# Redesigning an antibody interface with a putative pterin-4-alpha-carbinolamine dehydratase

The target was a putative pterin-4-alpha-carbinolamine dehydratase from Pseudomonadota.

Target sequence: MDDTRLKPEELNDALTAREGWALAEDETAITRDFKFADFREAFAFMSECALAAERLDHHPSWNNVYNRVGVSLTTHSSGGVSARDIEMSKIMDAAARRYGI

Starting antibody Fv (heavy chain H:, light chain L:, each numbered sequentially): VH: QVQLQESGPGLVKPSETLSLTCTVSGYTINKSFYYGWIRQPPGKGLEWIGSINVRGNSNYNPSLKTRVTISVDTSKNQFSLKLSSVTAADTAVYYCAREYRRDSIFGPRIYGSVSIWGQGTMVTVSS VL: QSALTQPPSASGSPGQSVTISCTGTSSDIGDSYAVSWYQQHPGKAPKLMIYEDDKRRSGVPDRFSGSKSGNTASLTVSGLQAEDEADYYCSSLNSNGNVVFGGGTKLTVL

A model of the two together, with the target as the first chain:
Amino acid sequence: MDDTRLKPEELNDALTAREGWALAEDETAITRDFKFADFREAFAFMSECALAAERLDHHPSWNNVYNRVGVSLTTHSSGGVSARDIEMSKIMDAAARRYGI
Amino acid sequence: QVQLQESGPGLVKPSETLSLTCTVSGYTINKSFYYGWIRQPPGKGLEWIGSINVRGNSNYNPSLKTRVTISVDTSKNQFSLKLSSVTAADTAVYYCAREYRRDSIFGPRIYGSVSIWGQGTMVTVSS
Amino acid sequence: QSALTQPPSASGSPGQSVTISCTGTSSDIGDSYAVSWYQQHPGKAPKLMIYEDDKRRSGVPDRFSGSKSGNTASLTVSGLQAEDEADYYCSSLNSNGNVVFGGGTKLTVL
Repeated sequence: MDDTRLKPEELNDALTAREGWALAEDETAITRDFKFADFREAFAFMSECALAAERLDHHPSWNNVYNRVGVSLTTHSSGGVSARDIEMSKIMDAAARRYGI
Repeated sequence: QVQLQESGPGLVKPSETLSLTCTVSGYTINKSFYYGWIRQPPGKGLEWIGSINVRGNSNYNPSLKTRVTISVDTSKNQFSLKLSSVTAADTAVYYCAREYRRDSIFGPRIYGSVSIWGQGTMVTVSS
Repeated sequence: QSALTQPPSASGSPGQSVTISCTGTSSDIGDSYAVSWYQQHPGKAPKLMIYEDDKRRSGVPDRFSGSKSGNTASLTVSGLQAEDEADYYCSSLNSNGNVVFGGGTKLTVL
């Protein structure tokens, strides 16, 4: 259930609620870039999100350079974006709010 | 699969307004993309006309800006082009397009591509 | 005049490689602005081949490759085949938020 690719309408509705997130060019992922004050905040954000990702058994594709974190969320088994990606995006948004983002 | 289909008159008289509609199917118009128009005069290259997103952010080719309006109707899943005061120079194949735009904080700062094109519709400006 | 400069034509024999250049100002095609490449057969709409300088669109053969250095982008077509005969356009999203195209290159397979 959670791994089912969202229908176009469902995905559009979910992204409307997720202001900072947008579809990747091929529509198979949702992406967001986060910029923090320094590396300490970026690493703390990533550490919190990593624990949540492990708890959900759903891990982002992401990269970090100093204070910047780039995130891509997809459900490989569905070939696109599922409810699990939306759930993880909510968690990441909440974690970023600790730093005013 | 996502498809874009142009519709509108193929013949427009000089000084009148060229009006085209692009109907989107297999996809719902949303905030992640820009929607726009590109034209190609017979035997010539591609010319971008302009683009808009669902939030109303628009960019227009400076050479056409005073004559161009692009709009989106999310309820009909359509976007449109109006080009006023046309002359023979506006005779071209008109393509509607979906553009991907990303302002990345990594690598190249700005990414843009025209990922999906309509089939194109020939518009002739003639008396 | 096109914002990006391409040679008007290029040619090669089957099996050879051809490189098409695309050059502009730093505000149009500099380090901050990614380049895309389009193939257009006669009478058809352009098709996105390469995006983000060097990434192939799904379904594009690996004999098509892109690169960029400074204000010059390049499209290389290796192992030329008859169906590669087409017009090729480069494009970028520039510093003003405007899409700019090259003038196009007619590739002939001899």

All structures here were computer models, and all effects on binding were predicted from them rather than measured.

## 1. H:Tyr100→His

H:Tyr100, in CDR-H3, rested against target Ala24 and Glu25. With histidine in its place, predicted affinity stayed about level.

Histidine kept both contacts and added a hydrogen bond to the backbone of target Leu23, while H:Arg102 gained a salt bridge to target Asp33. Either ring seemed able to cover this patch. The starting design was retained.

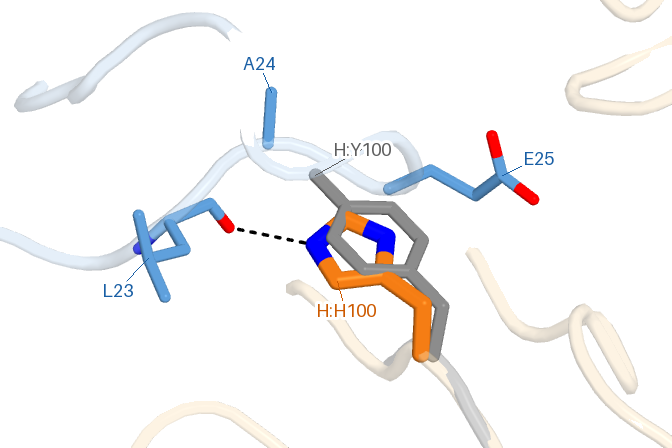
H:Tyr100→His beside target Leu23, Ala24 and Glu25, with the old side chain gray, the new one orange and target residues blue. Each close-up shows one of several predicted models, with close polar atoms joined by dashes; the text counts only contacts that most of the models share.

## 2. H:Ile29→Met

H:Ile29, in CDR-H1, only grazed target Asn12. The computed verdict on methionine was neutral.

Its contact was just as faint, probably leaving the target little to distinguish between two hydrophobic side chains. Isoleucine stayed.

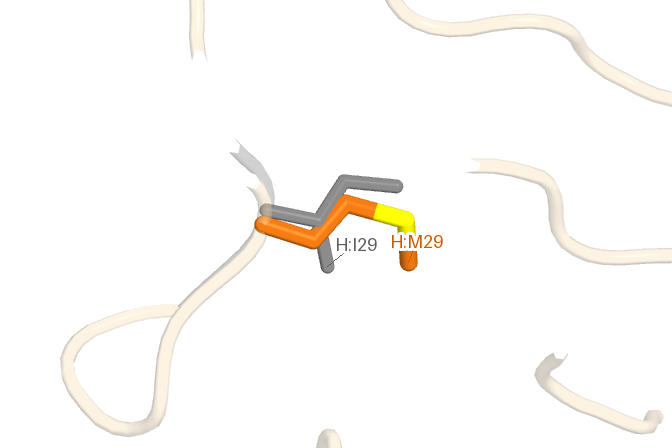
H:Ile29→Met, with no target residue near enough to be drawn.

## 3. H:Tyr100→Ala

This replacement cut the ring lying against target Ala24 and Glu25 back to a methyl group. It was expected to weaken binding greatly.

Alanine reached only Glu25, and H:Phe33 lost its contact with target Glu27. Since histidine had been tolerated, the position appeared to need a ring's bulk more than tyrosine's hydroxyl. Tyrosine was kept.

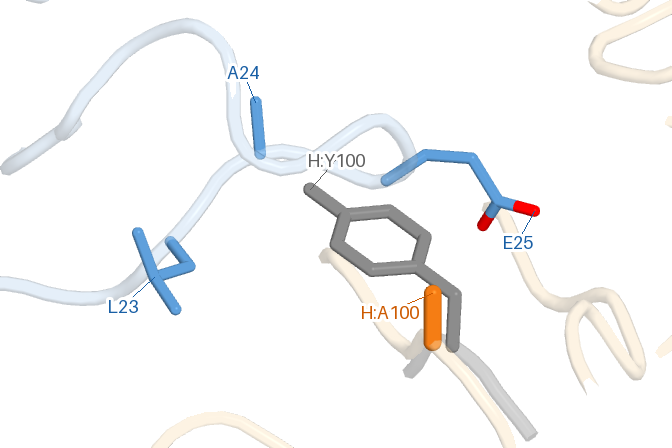
H:Tyr100→Ala with target Leu23, Ala24 and Glu25.

## 4. H:Tyr27→Trp + H:Thr28→Ser + H:Ile105→Glu

In CDR-H1, H:Tyr27 touched target Glu27 and H:Thr28 touched target Asn12. In CDR-H3, H:Ile105 met target Asp33 and Arg68 through packing and backbone hydrogen bonds. Grafting all three replacements onto the best design so far loosened its modelled grip.

Tryptophan reached further, adding target Pro8, Leu11 and Leu23, but serine scarcely met Asn12. Glutamate lost isoleucine's contacts and put a negative charge near Asp33. Repulsion was a plausible cause, although no replacement was tested alone. The set was dropped.

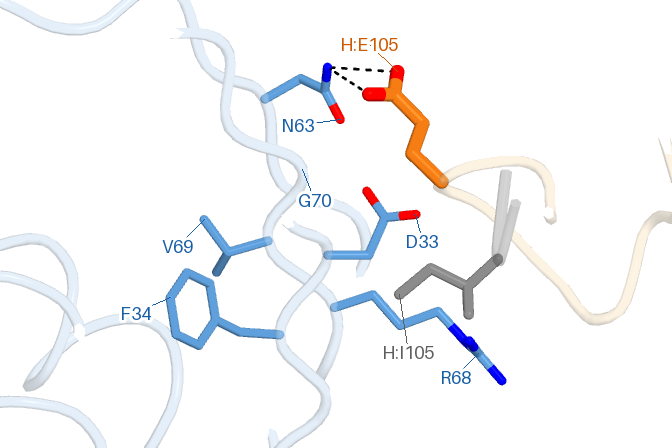
H:Ile105→Glu among target residues including Asp33, Phe34 and Arg68.

## 5. H:Arg98→Gly

H:Arg98, in CDR-H3, formed a salt bridge with target Glu27 and a hydrogen bond to the backbone of target Glu25. The glycine design showed a large loss in predicted affinity.

Its binding position was too uncertain to assign contacts. Removing the positive side chain probably deprived the antibody of an anchor on this acidic loop, and arginine was retained.

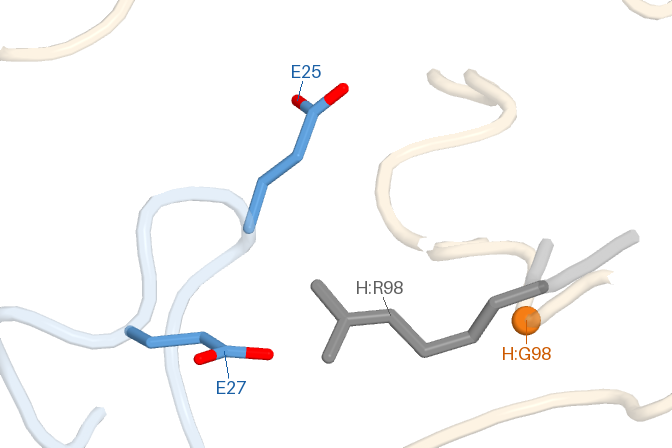
H:Arg98→Gly with target Glu25 and Glu27.

## 6. H:Ser104→Ile

H:Ser104, in CDR-H3, made only glancing contact with target Asp33. The computed verdict on isoleucine was a large loss.

Isoleucine found no stable partner. Despite some new contacts elsewhere, H:Ile105 lost its backbone hydrogen bond to target Arg68, H:Phe106 came away from that same residue, and H:Lys31 stopped packing against target Leu15. A bulky, branched side chain may have distorted CDR-H3. The design was discarded.

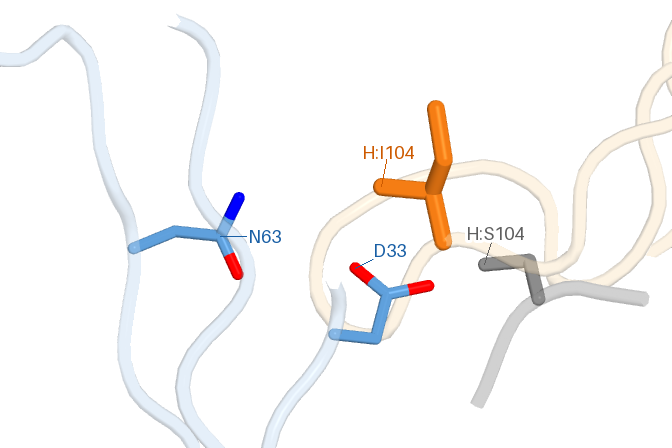
H:Ser104→Ile with target Asp33 and Asn63.

## 7. H:Ser32→Pro

H:Ser32, in CDR-H1, nestled against target Ala22 and Leu23 and hydrogen-bonded to the Leu23 backbone. Proline was expected to weaken binding severely.

No reliable model of the complex emerged. Proline has neither a hydroxyl nor a backbone NH to donate, and its ring restricts the backbone, so it plausibly disrupted both the bond and the close fit. Serine stayed.

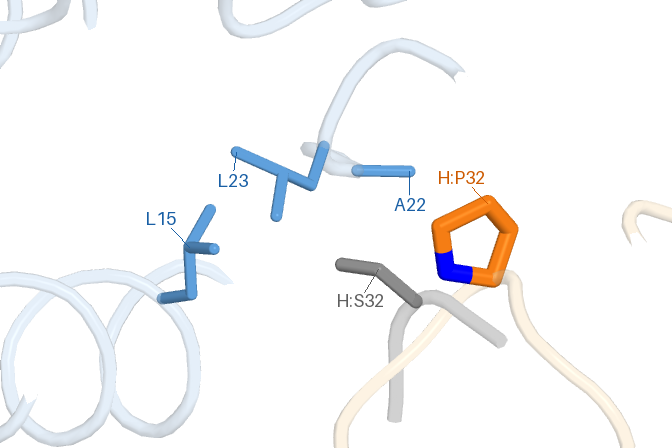
H:Ser32→Pro with target Leu15, Ala22 and Leu23.

## 8. H:Ser104→Gly

This replacement removed the small side chain that skimmed target Asp33. Placing glycine in the best design so far loosened its predicted hold on the target.

Glycine made no lasting contact, and contacts elsewhere were only gained, so they did not explain the result. With both a larger and a smaller residue faring worse, serine may have helped maintain the loop's shape. It was kept.

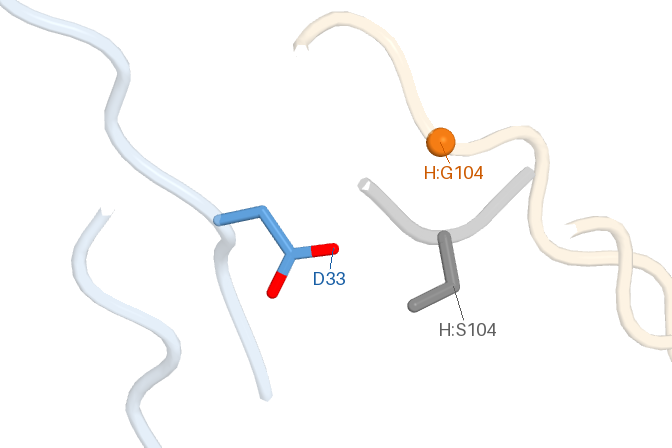
H:Ser104→Gly with target Asp33.

## 9. H:Thr28→Ile

H:Thr28 lay against Asn12 on a target helix. The isoleucine design gained predicted affinity.

Isoleucine extended the contact to target Pro8 and Glu9, and H:Arg98 added packing against target Glu27. Branched like threonine but larger and nonpolar, it probably covered the helix surface better. This became the best design so far.

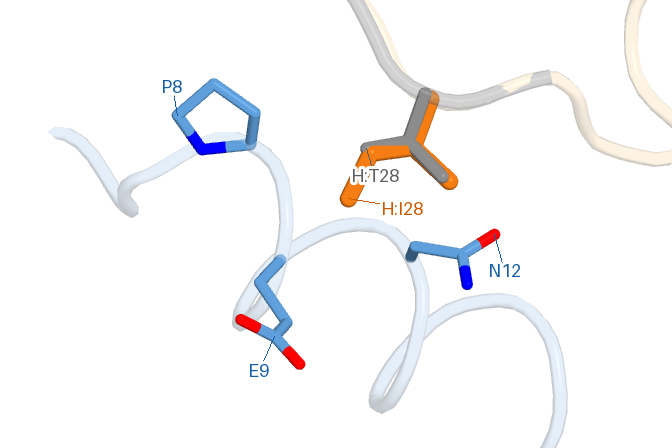
H:Thr28→Ile with target Pro8, Glu9 and Asn12.

## 10. H:Ser115→Gly

H:Ser115, in CDR-H3, touched target Glu25 and formed a hydrogen bond with it. The computed verdict on glycine was a gain.

Glycine gave up the bond and hardly reached Glu25, so the contacts offered no explanation. Extra room for the glutamate or extra backbone freedom might have helped. The replacement was carried forward with H:Ile28.

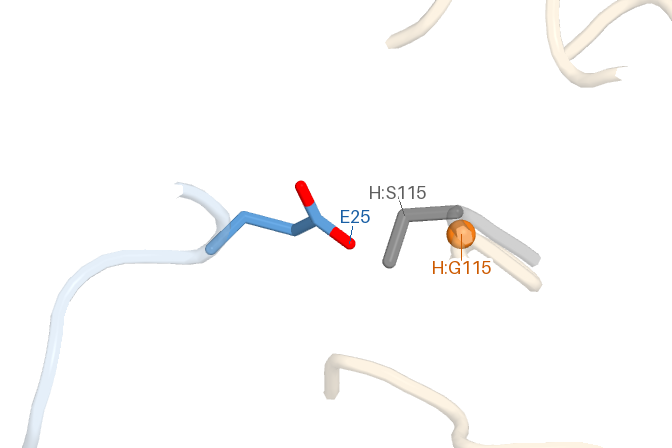
H:Ser115→Gly with target Glu25.

## 11. H:Tyr27→Asn + H:Gly107→Tyr + H:Tyr111→Asn

H:Tyr27 leaned on target Glu27, while H:Gly107 and H:Tyr111, in CDR-H3, had no consistent target contact. Together, the replacements were expected to improve binding.

H:Asn27 hydrogen-bonded to target Glu27, and the other two new residues still lacked partners. H:Arg102 paired with target Asp33, H:Ile105 reached target Lys35, and H:Phe106 reached Asp33. An amide may have suited the carboxylate better than a ring, or CDR-H3 may have settled differently, but these effects could not be separated. All three replacements were carried forward.

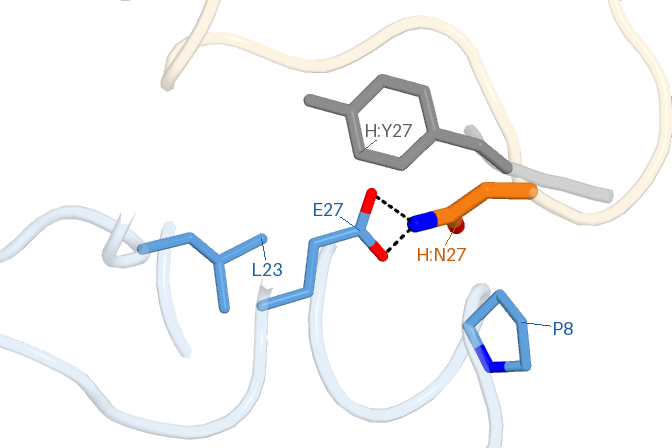
H:Tyr27→Asn with target Pro8, Leu23 and Glu27.

## 12. H:Ile105→Leu

H:Ile105 now lay against target Asp33, Lys35 and Arg68, with backbone hydrogen bonds to Asp33 and Arg68. Grafting leucine onto the best design so far left its modelled grip about the same.

Leucine added target Phe34 but lost the bond to Arg68, and H:Ser32 lost contact with target Ala22. The two hydrophobic isomers apparently fitted these strands comparably. Isoleucine remained.

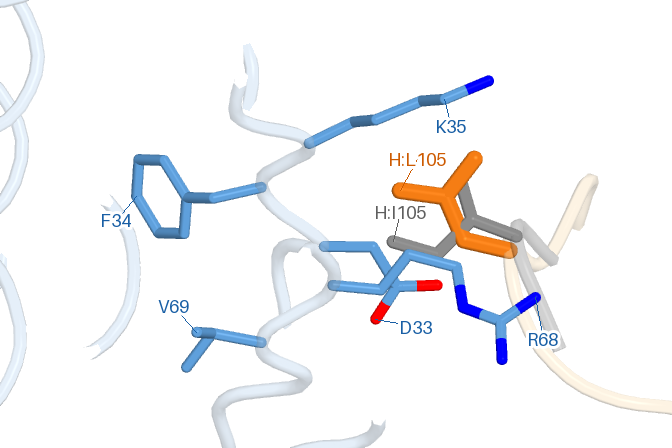
H:Ile105→Leu with target Asp33, Phe34, Lys35, Arg68 and Val69.

## 13. H:Asn53→Asp + H:Ser104→Asp + H:Ile105→Leu

H:Asn53, in CDR-H2, had no regular partner, H:Ser104 brushed target Asp33, and H:Ile105 held target Asp33, Lys35 and Arg68. The combined design lost predicted affinity.

Neither aspartate engaged the target, and leucine kept only a faint contact with Arg68. Leucine alone had been tolerated, which pointed to one or both aspartates, or to the combination. Another disturbance at H:104, this time with negative charge near Asp33, was a plausible cause. None was kept.

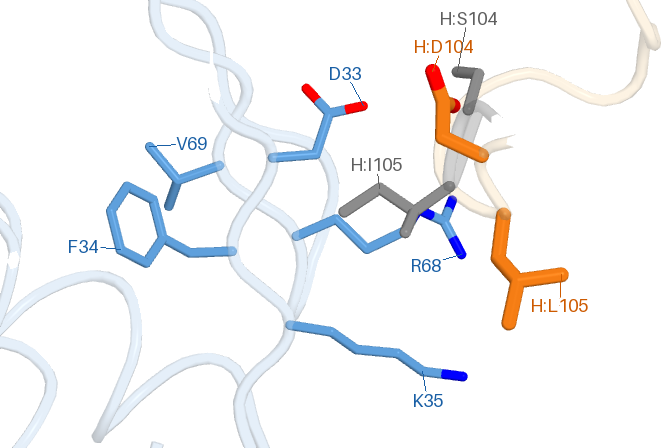
H:Ser104→Asp + H:Ile105→Leu with target residues including Asp33, Lys35 and Arg68.

## 14. H:Tyr100→His

In the updated background, H:Tyr100 still covered target Ala24 and Glu25. The computed verdict on histidine was again neutral.

Histidine preserved that packing and hydrogen-bonded to the backbones of target Leu23 and Glu25, but H:Arg102 lost its salt bridge and H:Ser32 left target Ala22. Gains and losses may have cancelled. Tyrosine stayed.

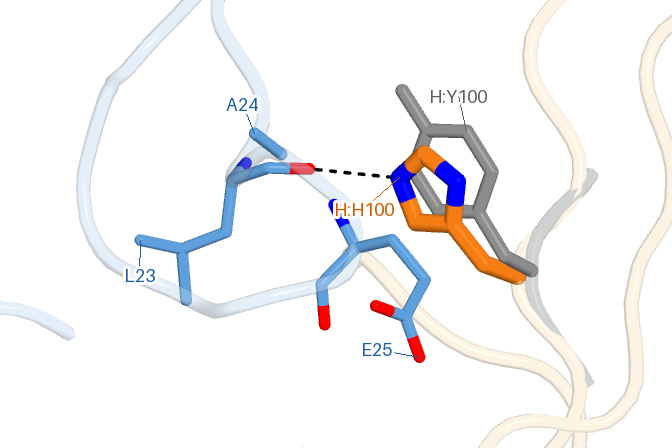
H:Tyr100→His with target Leu23, Ala24 and Glu25.

## 15. H:Arg102→Lys + H:Ile105→Leu + H:Phe106→Val

In CDR-H3, H:Arg102 paired with target Asp33, and H:Ile105 touched target Asp33, Lys35 and Arg68. H:Phe106 spread over target Asp33, Asn63, Val65, Arg68, Val69 and Gly70. The three replacements were expected to leave binding roughly as it was.

Lysine kept the salt bridge, and leucine kept the backbone bonds while packing only against Asp33. Valine covered just Val65, Arg68 and Val69 but added a backbone hydrogen bond to Arg68. Preserved charge and backbone bonding perhaps offset the reduced packing. The set was not adopted.

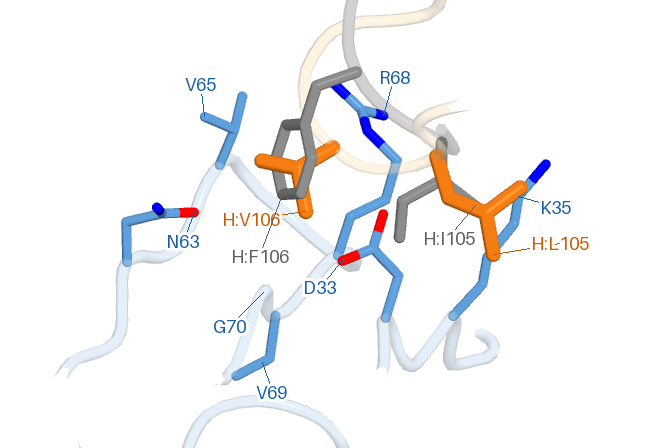
H:Ile105→Leu + H:Phe106→Val with target residues including Asp33, Val65, Arg68 and Val69.

## 16. H:Arg109→Ile

H:Arg109, in CDR-H3, held its positive charge near that of target Arg68. Putting isoleucine into the best design so far left its predicted grip essentially unchanged.

Isoleucine removed the like-charge pairing but formed no stable contact. The repulsion had probably been weak, and arginine was retained.

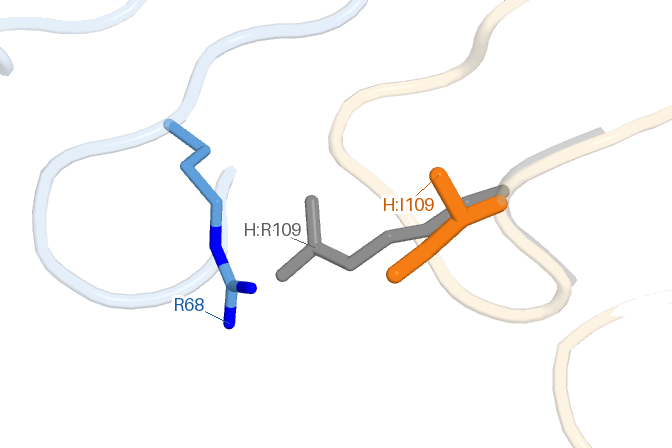
H:Arg109→Ile with target Arg68.

## The final design and what the predictions favored

Design 11 was the best overall, carrying H:Tyr27→Asn + H:Thr28→Ile + H:Gly107→Tyr + H:Tyr111→Asn + H:Ser115→Gly. Its predicted binding was far better than the starting design's, and its interface was modelled with confidence.

Final sequence: VH: QVQLQESGPGLVKPSETLSLTCTVSGNIINKSFYYGWIRQPPGKGLEWIGSINVRGNSNYNPSLKTRVTISVDTSKNQFSLKLSSVTAADTAVYYCAREYRRDSIFYPRINGSVGIWGQGTMVTVSS VL: QSALTQPPSASGSPGQSVTISCTGTSSDIGDSYAVSWYQQHPGKAPKLMIYEDDKRRSGVPDRFSGSKSGNTASLTVSGLQAEDEADYYCSSLNSNGNVVFGGGTKLTVL

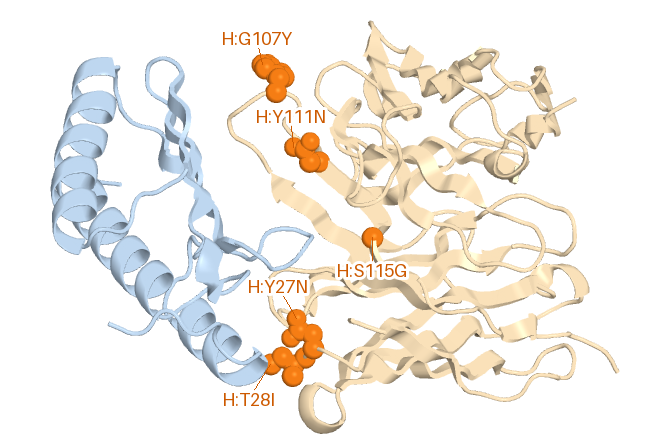
The final complex, with the target pale blue, the antibody pale orange and side chains that differ from the start as orange spheres.

CDR-H1 and CDR-H3 carried most of the interface. At the target's acidic loop, the predictions favored positive H:Arg98, a tyrosine or histidine ring at H:100, and small, hydrogen-bonding H:Ser32. H:Phe33 also lay on this loop, L:Arg57 formed a salt bridge with target Glu25, and H:Lys31 bonded to the backbones of target Leu15, Arg18, Glu19 and Trp21, although these three antibody residues were never varied.

Predicted gains came from nonpolar isoleucine at H:28, facing the helix, and glycine at H:115. Polar H:Asn27 was favored only as part of a set with H:Tyr107 and H:Asn111. Along the target's strands, the models accommodated a positive residue at H:102 and hydrophobic residues at H:105 and H:106, with some latitude in shape.

The predictions argued against stripping the side chain from H:98 or H:100, placing proline at H:32, or replacing H:Ser104, however slight its contact. Less certainly, since the evidence came from combined replacements, they also disfavored acidic side chains near target Asp33.